The binder covered a surface made largely of loops on phage FluMu protein gp41, from Burkholderiales. One loop presented a tyrosine, a glutamate, a proline and exposed backbone. A second loop carried a lysine, and helical residues lay alongside.

The target sequence, which may be one domain of the protein, was: MPNFVGKFKKGMKIGKEVHMDYELREMTTEDMLEAEVEAPLSTPMNYKAAVAARQLVRVGSYEGPFTTGMVRKLHPVDFNELTMVGLDEVAKLGEDSSPSVETD

The binder was an antibody Fv, and it started as: VH: QVQLQQSGPRLVRPSQTLSLTCAISGDSISSSIPELSWIRQSPSRGLEWLGRTYSDPSVPNKYAVSVESRITVNPDTSRNQFTLQLNSVTPEDTALYYCARIDHDLDEGRLNFYWGQGTLVTVSS VL: QSALTQPASVSGSPGQSITISCTGTSSDFGNSKRWHWYQQHPDKAPKVLLYEVSKRASGVSSRFSGSKSGNTASLTISGLQAEDQADYHCQSTDRNSRAVFGGGTKLTVL

Predicted structure:
Amino acid sequence: MPNFVGKFKKGMKIGKEVHMDYELREMTTEDMLEAEVEAPLSTPMNYKAAVAARQLVRVGSYEGPFTTGMVRKLHPVDFNELTMVGLDEVAKLGEDSSPSVETD
Amino acid sequence: QVQLQQSGPRLVRPSQTLSLTCAISGDSISSSIPELSWIRQSPSRGLEWLGRTYSDPSVPNKYAVSVESRITVNPDTSRNQFTLQLNSVTPEDTALYYCARIDHDLDEGRLNFYWGQGTLVTVSS
Amino acid sequence: QSALTQPASVSGSPGQSITISCTGTSSDFGNSKRWHWYQQHPDKAPKVLLYEVSKRASGVSSRFSGSKSGNTASLTISGLQAEDQADYHCQSTDRNSRAVFGGGTKLTVL
């Protein structure tokens, strides 16, 4: 299953620079279970951040590590898109799919 | 200024657990998201990466497939150190063991690499 | 056997250039940008020369350069000097975020 390649609208700050391009791998059951230990499902936005941090493969030229804290600092537009793409569209190969993203 | 100092036994009997410690001075184990790893070296296998941790629960540990059923790498932030535990050792685990640290200087776009002094561990009866 | 293949040995004369290759499979390493090169003299820990394909570590001479083509990384040493005689190791990260070292290359300076 190929990784999803997308663009942030406001971007992620890595060091002093803001990067717009990102790449996500397919979510695994291990990602879900590890994220649940870090952030319980009773806090679903925190859980979504923890899962997204595990799925990030690259932002710009930076290849990780990515922490939940880095995802938490995204502009809300980018956070909502990233977490919804991670849940909905990576399993569909990402091509031409437009995610329908809703926040909790 | 960052220095890694290793400690642990140099002789371990087969079937026992090999435990090594890497103490860090000059910086915190939890700052700058350092990659903390164990690597071993033997004449027959060369350098062999064993596993790593980042001291951040959002970044899962990873281990080499060859040892993943027997290995644990644990950070200890209170003592500014991290450890290797390798269970059920055999003579094939005899090697020179290194701890290593990679710092991500995101502002400068650089990686800084640090290695411990090495610990030669012999596994024999 | 390592998933990263290096030649077992290479040799060169002082002043010449030599290149050491490191090849993995396209599926496991073709997208990796985390290719590092280490120099190791006898009885010493490895010392990083290049990281992320071509970036030189602090204090490393510009005689050391790196490149990547597909799933093959290359270390080039120009102006070969006697002190370059050492073992050279490549490292990359596979698609499952596991680091892998190559088998190592012994460089002899004739």
């Amino acid at each position: 299953m190929p990784n999803f390649v997308g663009k942030f609208k406001k971007g992620m700050k890595i060091g002093k620079e803001v990067h717009m391009d990102y790449e996500l791998r397919e979510m695994t059951t291990e990602d879900m279970l590890e994220a649940e230990v870090e952030a319980p499902l009773s806090t679903p936005m925190n859980y979504k951040a923890a899962v997204a941090a595990r799925q990030l493969v690259r932002v710009g030229s930076y290849e990780g590590p990515f922490t939940t804290g880095m995802v938490r600092k995204l502009h809300p537009v980018d956070f909502n898109e990233l977490t919804m793409v991670g849940l909905d569209e990576v399993a569909k190969l990402g091509e031409d799919s437009s995610p329908s993203v809703e926040t909790d | 200024q960052v220095q890694l100092q290793q400690s642990g036994p140099r002789l371990v009997r087969p079937s026992q657990t090999l435990s090594l410690t890497c103490a860090i001075s000059g910086d915190s184990i939890s700052s700058s998201i350092p990659e903390l790893s164990w690597i071993r070296q033997s004449p027959s296998r060369g350098l062999e990466w064993l596993g790593r941790t980042y001291s951040d629960p959002s970044v899962p540990n990873k281990y080499a497939v060859s040892v993943e059923s027997r290995i644990t790498v644990n950070p200890d932030t209170s003592r500014n150190q991290f450890t290797l535990q390798l269970n059920s050792v055999t003579p094939e685990d005899t090697a020179l063991y290194y701890c290593a640290r990679i710092d991500h200087d995101l502002d400068e776009g650089r990686l800084n690499f640090y290695w411990g002094q090495g610990t030669l561990v012999t596994v024999s009866s | 056997q390592s998933a990263l293949t290096q030649p077992a040995s290479v040799s060169g004369s002082p002043g010449q250039s030599i290149t050491i290759s490191c090849t993995g499979t396209s599926s496991d390493f073709g997208n990796s940008k985390r290719w590092h090169w280490y120099q190791q003299h006898p009885d010493k820990a490895p010392k990083v020369l290049l990281y992320e394909v071509s970036k030189r570590a602090s204090g490393v001479s510009s005689r050391f350069s790196g490149s990547k083509s597909g799933n093959t990384a290359s270390l080039t040493i120009s102006g070969l000097q006697a002190e370059d005689q050492a073992d050279y190791h490549c490292q990359s990260t596979d698609r499952n975020s596991r680091a892998v070292f190559g088998g190592g290359t012994k460089l002899t300076v004739l």

Residues are numbered sequentially along each chain, not by an antibody scheme. Every structure and every effect on binding described here was computed, and none was measured.

In the starting model, heavy-chain Ile33, Tyr54, Val59 and His104 gathered around target Pro65. Heavy-chain Asp56 and Ser58 lay along target Thr67, while heavy-chain Leu106 and Asp107 reached target Tyr62 and Lys16, respectively. Light-chain Lys33 and Arg34 met target Glu63 and Gly64. This design was the first running best, and a script chose each round's edits.

Round 1 paired heavy-chain Y54R with D107E, and the binder was expected to bind far less tightly. Tyr54, in CDR-H2, had rested against target Pro65, and Asp107, in CDR-H3, against target Lys16. The variant could not be placed reliably, so its contacts were unknown. Aromatic rings often stack well on proline, and arginine may have been a poor substitute, although the longer acid could also have contributed.

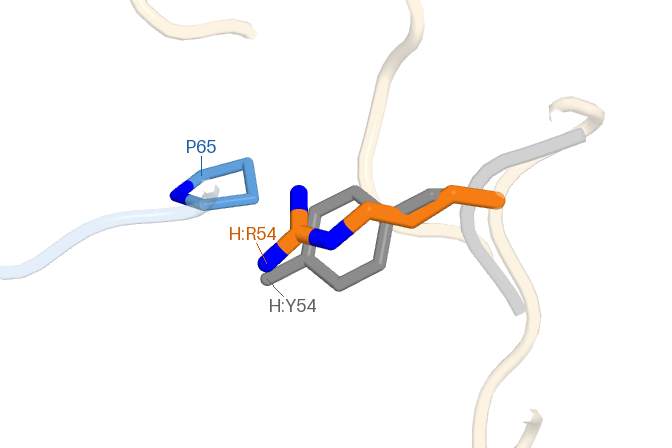
Heavy-chain Y54R is overlaid on the earlier pose beside target Pro65, with the old side chain gray, the new one orange and target residues blue. Dashes in these pictures mark polar contacts in a single prediction; the text follows the consensus of the predictions, so the two can differ.

Round 2 set heavy-chain L106V and D107M against the running best, and predicted binding was far worse. Leu106 had lain against target Ile14 and Tyr62, and no dependable pose emerged after the edits. Valine has a shorter reach than leucine, and methionine removed a negative charge beside target Lys16, so either could have loosened CDR-H3's hold.

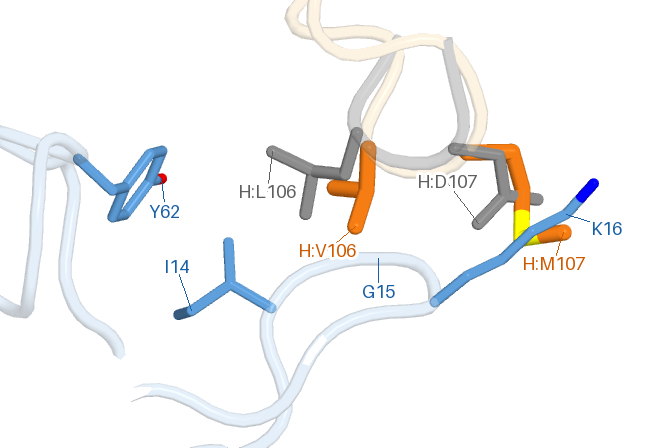
Heavy-chain L106V and D107M are overlaid on the earlier pose near target Ile14, Gly15, Lys16 and Tyr62.

In round 3, with heavy-chain N112S and light-chain S97R, affinity was predicted to increase. Heavy-chain position 112 made no lasting target contact before or after. Light-chain Ser97, in CDR-L3, had made none either, but arginine there hydrogen-bonded to the backbone of target Val57 and Glu63. Heavy-chain His104 also gained contact with target Tyr62. Arginine's length and hydrogen-bond donors suit backbone carbonyls beyond serine's reach, making it the likelier contributor, though the edits were not separated. Both were carried forward.

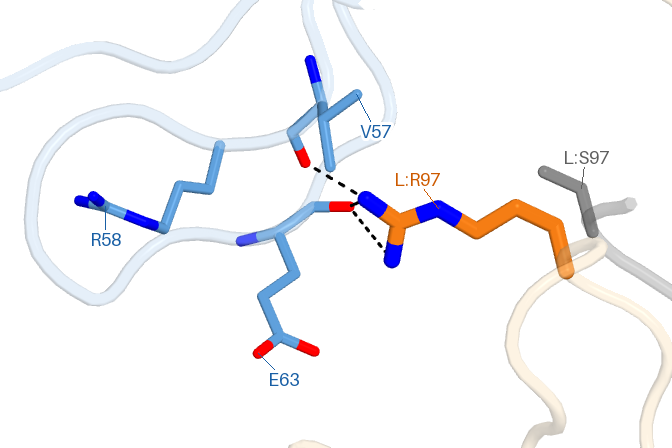
Light-chain S97R is shown with target Val57, Arg58 and Glu63.

Round 4 made heavy-chain H104Y and D107G, and modelled binding was severely compromised. His104 had touched target Tyr62, while Asp107 had leaned on target Lys16 and hydrogen-bonded to its backbone. The new complex was too uncertain to read. Tyrosine may have crowded the site, or glycine may have cost the loop both a bond and some rigidity.

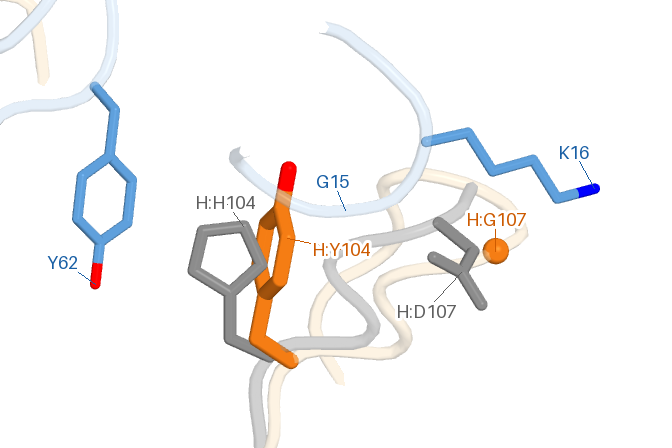
Heavy-chain H104Y and D107G are overlaid on the earlier pose near target Gly15, Lys16 and Tyr62.

In round 5, the binder bearing heavy-chain D56H and L106Y was predicted to underperform the running best. His56 kept the contact with target Thr67. Leu106 had met target Gly15 and Tyr62, whereas tyrosine met target Ile14 and Tyr62 and hydrogen-bonded to the latter. Heavy-chain Ser58 even gained a bond to target Glu38. The contacts did not explain the decline, a reminder that extra hydrogen bonds need not improve a design.

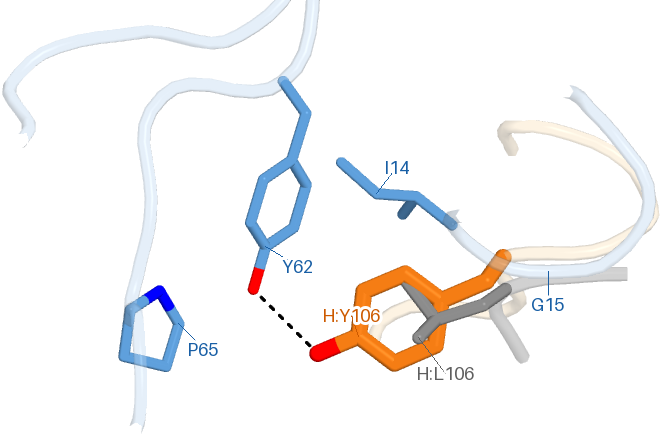
Heavy-chain L106Y is shown with target Ile14, Gly15, Tyr62 and Pro65.

With heavy-chain P60N and light-chain R97F in round 6, the binder was computed to bind about as before. Heavy-chain Pro60 had touched target Glu34; asparagine kept that contact and added hydrogen bonds to target Asp31 and Arg54. Light-chain Phe97 gave up arginine's backbone bonds and lay against target Arg25 and Val57. A gain at one site may have offset a loss at the other. Neither edit was kept.

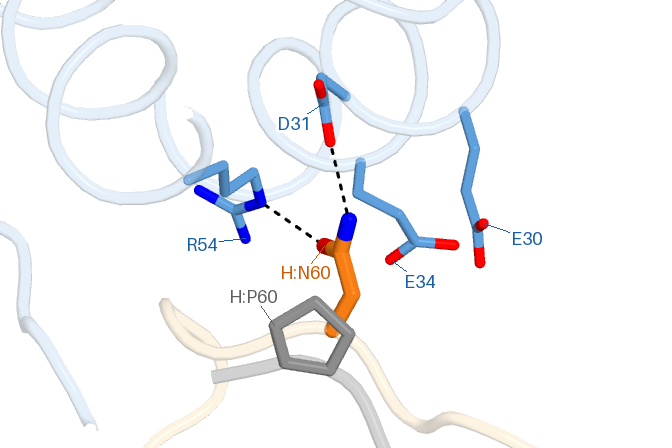
Heavy-chain P60N is shown with target Glu30, Asp31, Glu34 and Arg54.

With heavy-chain S58G and L106H in round 7, much looser binding was expected. Ser58 had sat against target Thr68 and hydrogen-bonded to its backbone, and Leu106 had covered target Gly15 and Tyr62. No trustworthy pose remained. Glycine lacks serine's hydroxyl and histidine is more polar than leucine, so both were plausible causes.

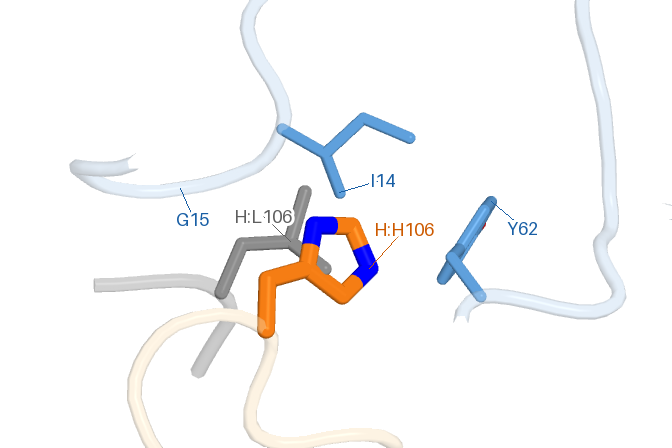
Heavy-chain L106H is shown with target Ile14, Gly15 and Tyr62.

Round 8 compared heavy-chain D56S and light-chain R34N with the running best, and the prediction came out worse. Heavy-chain Ser56 only grazed target Thr67, where aspartate had made fuller contact. Light-chain Arg34 had lain along target Glu63 and bonded to its backbone; asparagine made a hydrogen bond to that residue but lost the packing. Shorter side chains and the loss of a positive charge near the glutamate may have outweighed new bonds from heavy-chain Ser58 to target Glu38 and Thr68.

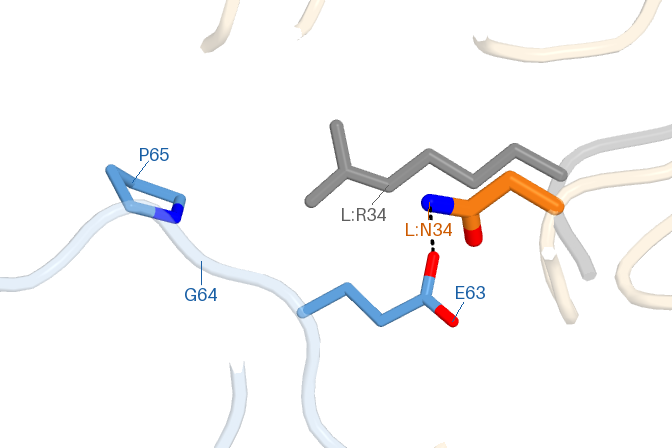
Light-chain R34N is shown with target Glu63, Gly64 and Pro65.

In round 9, with heavy-chain S58D and L106S, affinity was predicted to fall steeply. The variant had no reliable placement. Unlike serine, aspartate cannot normally donate a hydrogen bond, and it brought charge near the backbone of target Thr68. Serine at heavy-chain position 106 offered little nonpolar surface to target Tyr62. Either mismatch could have been responsible.

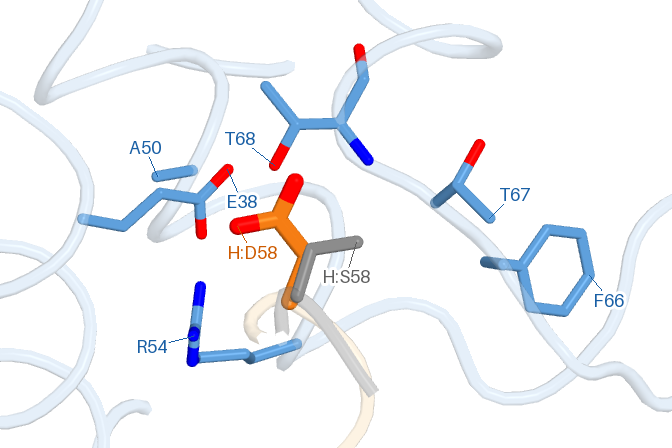
Heavy-chain S58D is overlaid on the earlier pose near target Glu38, Arg54, Thr67 and Thr68.

Round 10 made heavy-chain L106E and L111I, and computed binding was badly compromised. Leu111 had no persistent target contact, whereas Leu106 had met target Gly15 and Tyr62. The variant's pose was uncertain. Placing a charge at a largely nonpolar contact was the simpler explanation, though an effect of L111I on the shape of CDR-H3 could not be excluded.

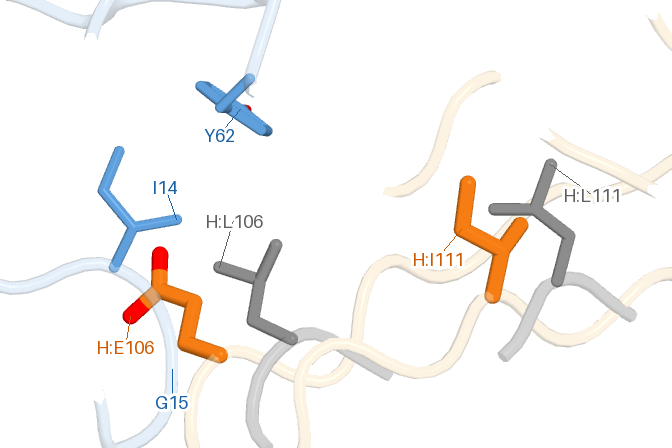
Heavy-chain L106E and L111I are shown with target Ile14, Gly15 and Tyr62.

In round 11, the binder bearing heavy-chain P34I and light-chain G30E was predicted to outperform the running best by a wide margin. Neither position, in CDR-H1 and CDR-L1 respectively, touched the target consistently before or after. Elsewhere, heavy-chain Glu108 gained a salt bridge with target Lys16, heavy-chain Asp107 lost its bond to that lysine's backbone, and heavy-chain His104 moved from target Tyr62 to Pro65. Replacing proline or glycine changes the shapes a backbone can adopt, so the benefit may have come indirectly through loop geometry. Neither edit could be credited alone, and both were carried forward.

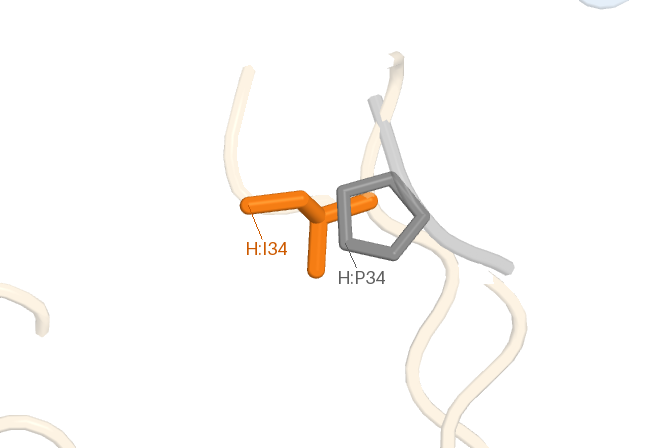
Heavy-chain P34I is shown, with no target residue close enough to be drawn.

With heavy-chain I33V and light-chain S32M in round 12, the binder was modelled as binding less avidly. Valine still touched target Pro65, as isoleucine had, and methionine only brushed target Glu63, as serine had. The contacts gave no clear reason, though the smaller valine may have fitted the proline less snugly.

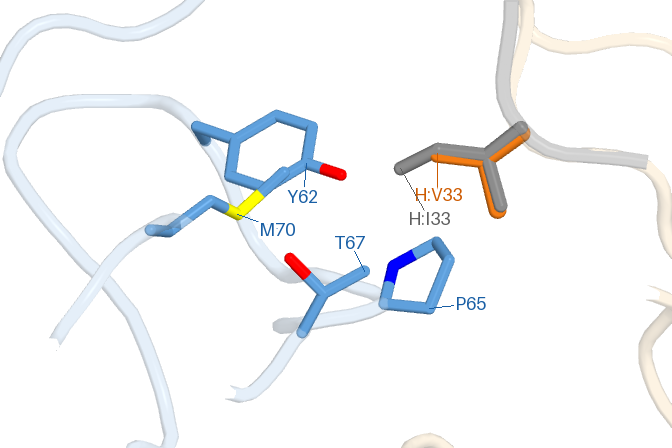
Heavy-chain I33V is shown with target Tyr62, Pro65, Thr67 and Met70.

With light-chain K33R and R97F in round 13, the binder was expected to bind less tightly. Lys33 had bonded to target Glu63 through its own backbone, and arginine formed a salt bridge instead. Phe97 touched target Val57 but lost the bonds to the backbone of target Val57 and Glu63. Heavy-chain Lys62 gained salt bridges with target Glu30 and Glu34, while heavy-chain Glu108 lost its bridge to target Lys16. The new charge pairs apparently did not repay the losses.

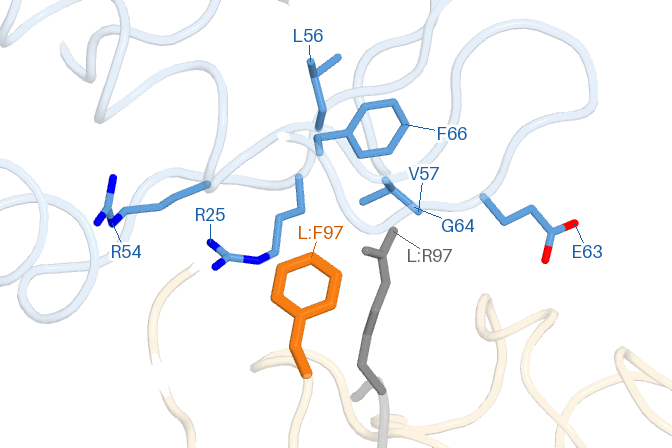
Light-chain R97F is shown with target residues including Arg25, Val57, Glu63 and Phe66.

Round 14 set heavy-chain Y54S and S58D against the running best, and predicted binding was far worse. These CDR-H2 positions had held target Pro65 and Thr68, respectively, and the variant found no convincing pose. Losing the aromatic ring or gaining the charge could each explain this, in keeping with rounds 1 and 9.

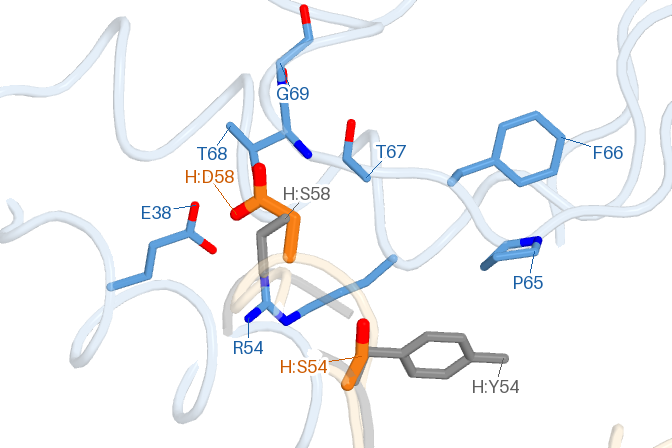
Heavy-chain Y54S and S58D are overlaid on the earlier pose near target Glu38, Pro65, Thr67 and Thr68.

In round 15, with heavy-chain D56S and light-chain R97S, affinity was predicted to drop sharply. Heavy-chain Ser56 again only skimmed target Thr67, and heavy-chain Val59 lost contact with that threonine. Light-chain Ser97 made no regular contact in place of arginine's backbone bonds. The interface seemed to have lost support from both chains at once.

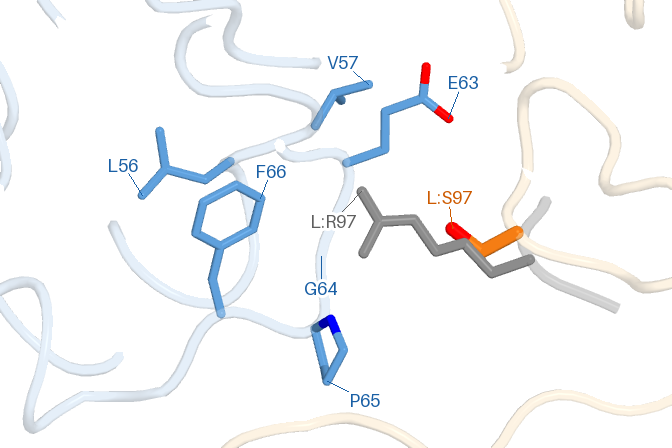
Light-chain R97S is shown with target residues including Val57, Glu63 and Gly64.

Round 16 made heavy-chain H104V and light-chain R97N, and modelled binding was compromised. Histidine had rested on target Pro65, whereas valine scarcely reached it or target Tyr62. Asparagine can donate hydrogen bonds but made no stable contact, suggesting that arginine's length mattered. Heavy-chain Leu106 gained contacts with target Gly15 and Met70, but the salt bridge to target Lys16 disappeared.

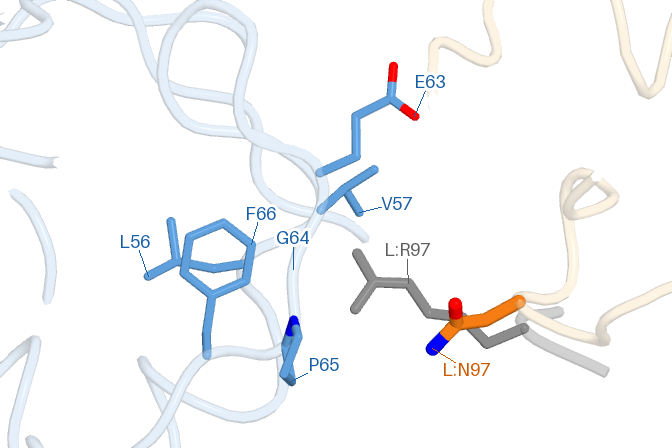
Light-chain R97N is shown with target residues including Val57, Glu63 and Pro65.

In round 17, the binder bearing heavy-chain S58N and L106H was predicted to fall far short of the running best. The pose shifted. Asn58 lost serine's bond to target Thr68 and only grazed target Glu38, while His106 lay against target Ile14 and Tyr62. Heavy-chain Asp56 left target Thr67, the salt bridge to target Lys16 broke, and light-chain Arg97 lost its bond to target Val57. New contacts, including salt bridges from heavy-chain Lys62 to target Glu30 and Glu34, apparently did not compensate.

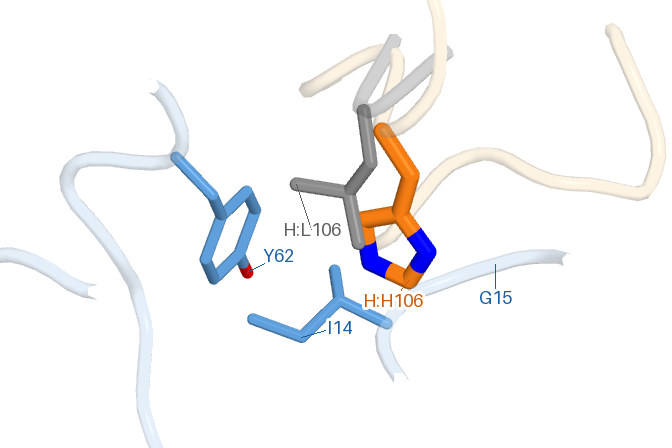
Heavy-chain L106H is shown near target Ile14, Gly15 and Tyr62, with the earlier binder overlaid on the new pose.

The best design overall came from round 11 and carried heavy-chain P34I and N112S with light-chain G30E and S97R. It was predicted to bind far better than the start, through a confidently modelled interface.

Its sequence was: VH: QVQLQQSGPRLVRPSQTLSLTCAISGDSISSSIIELSWIRQSPSRGLEWLGRTYSDPSVPNKYAVSVESRITVNPDTSRNQFTLQLNSVTPEDTALYYCARIDHDLDEGRLSFYWGQGTLVTVSS VL: QSALTQPASVSGSPGQSITISCTGTSSDFENSKRWHWYQQHPDKAPKVLLYEVSKRASGVSSRFSGSKSGNTASLTISGLQAEDQADYHCQSTDRNRRAVFGGGTKLTVL

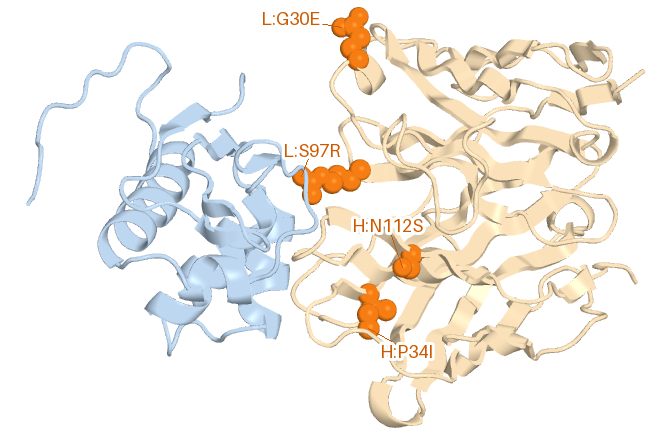
The final complex is shown with the target pale blue, the binder pale orange and the side chains that differ from the start as orange spheres.

Because the edits came in pairs, preferences at single positions remained inferences. The predictions favored enclosing target Pro65 with rings and nonpolar side chains, supplied by heavy-chain Ile33, Tyr54, Val59 and His104. They favored leucine at heavy-chain position 106 against target Tyr62, aspartate at heavy-chain position 56 beside target Thr67, and a small serine at heavy-chain position 58 for the backbone of target Thr68. Acidic heavy-chain Asp107 and Glu108 suited target Lys16. The exposed backbone of target Val57 and Glu63 called for a long hydrogen-bond donor, light-chain Arg97, with light-chain Lys33 and Arg34 at target Glu63 and Gly64. Away from direct contact, heavy-chain Ile34 and light-chain Glu30 were favored as a pair.

The predictions argued against shortening light-chain Arg97, and against replacing heavy-chain Tyr54, Ser58 or Asp107, since every pair that changed one of those three fared far worse. They also disfavored smaller, more polar or charged residues in place of heavy-chain Leu106, and designs that traded these central contacts for new salt bridges elsewhere.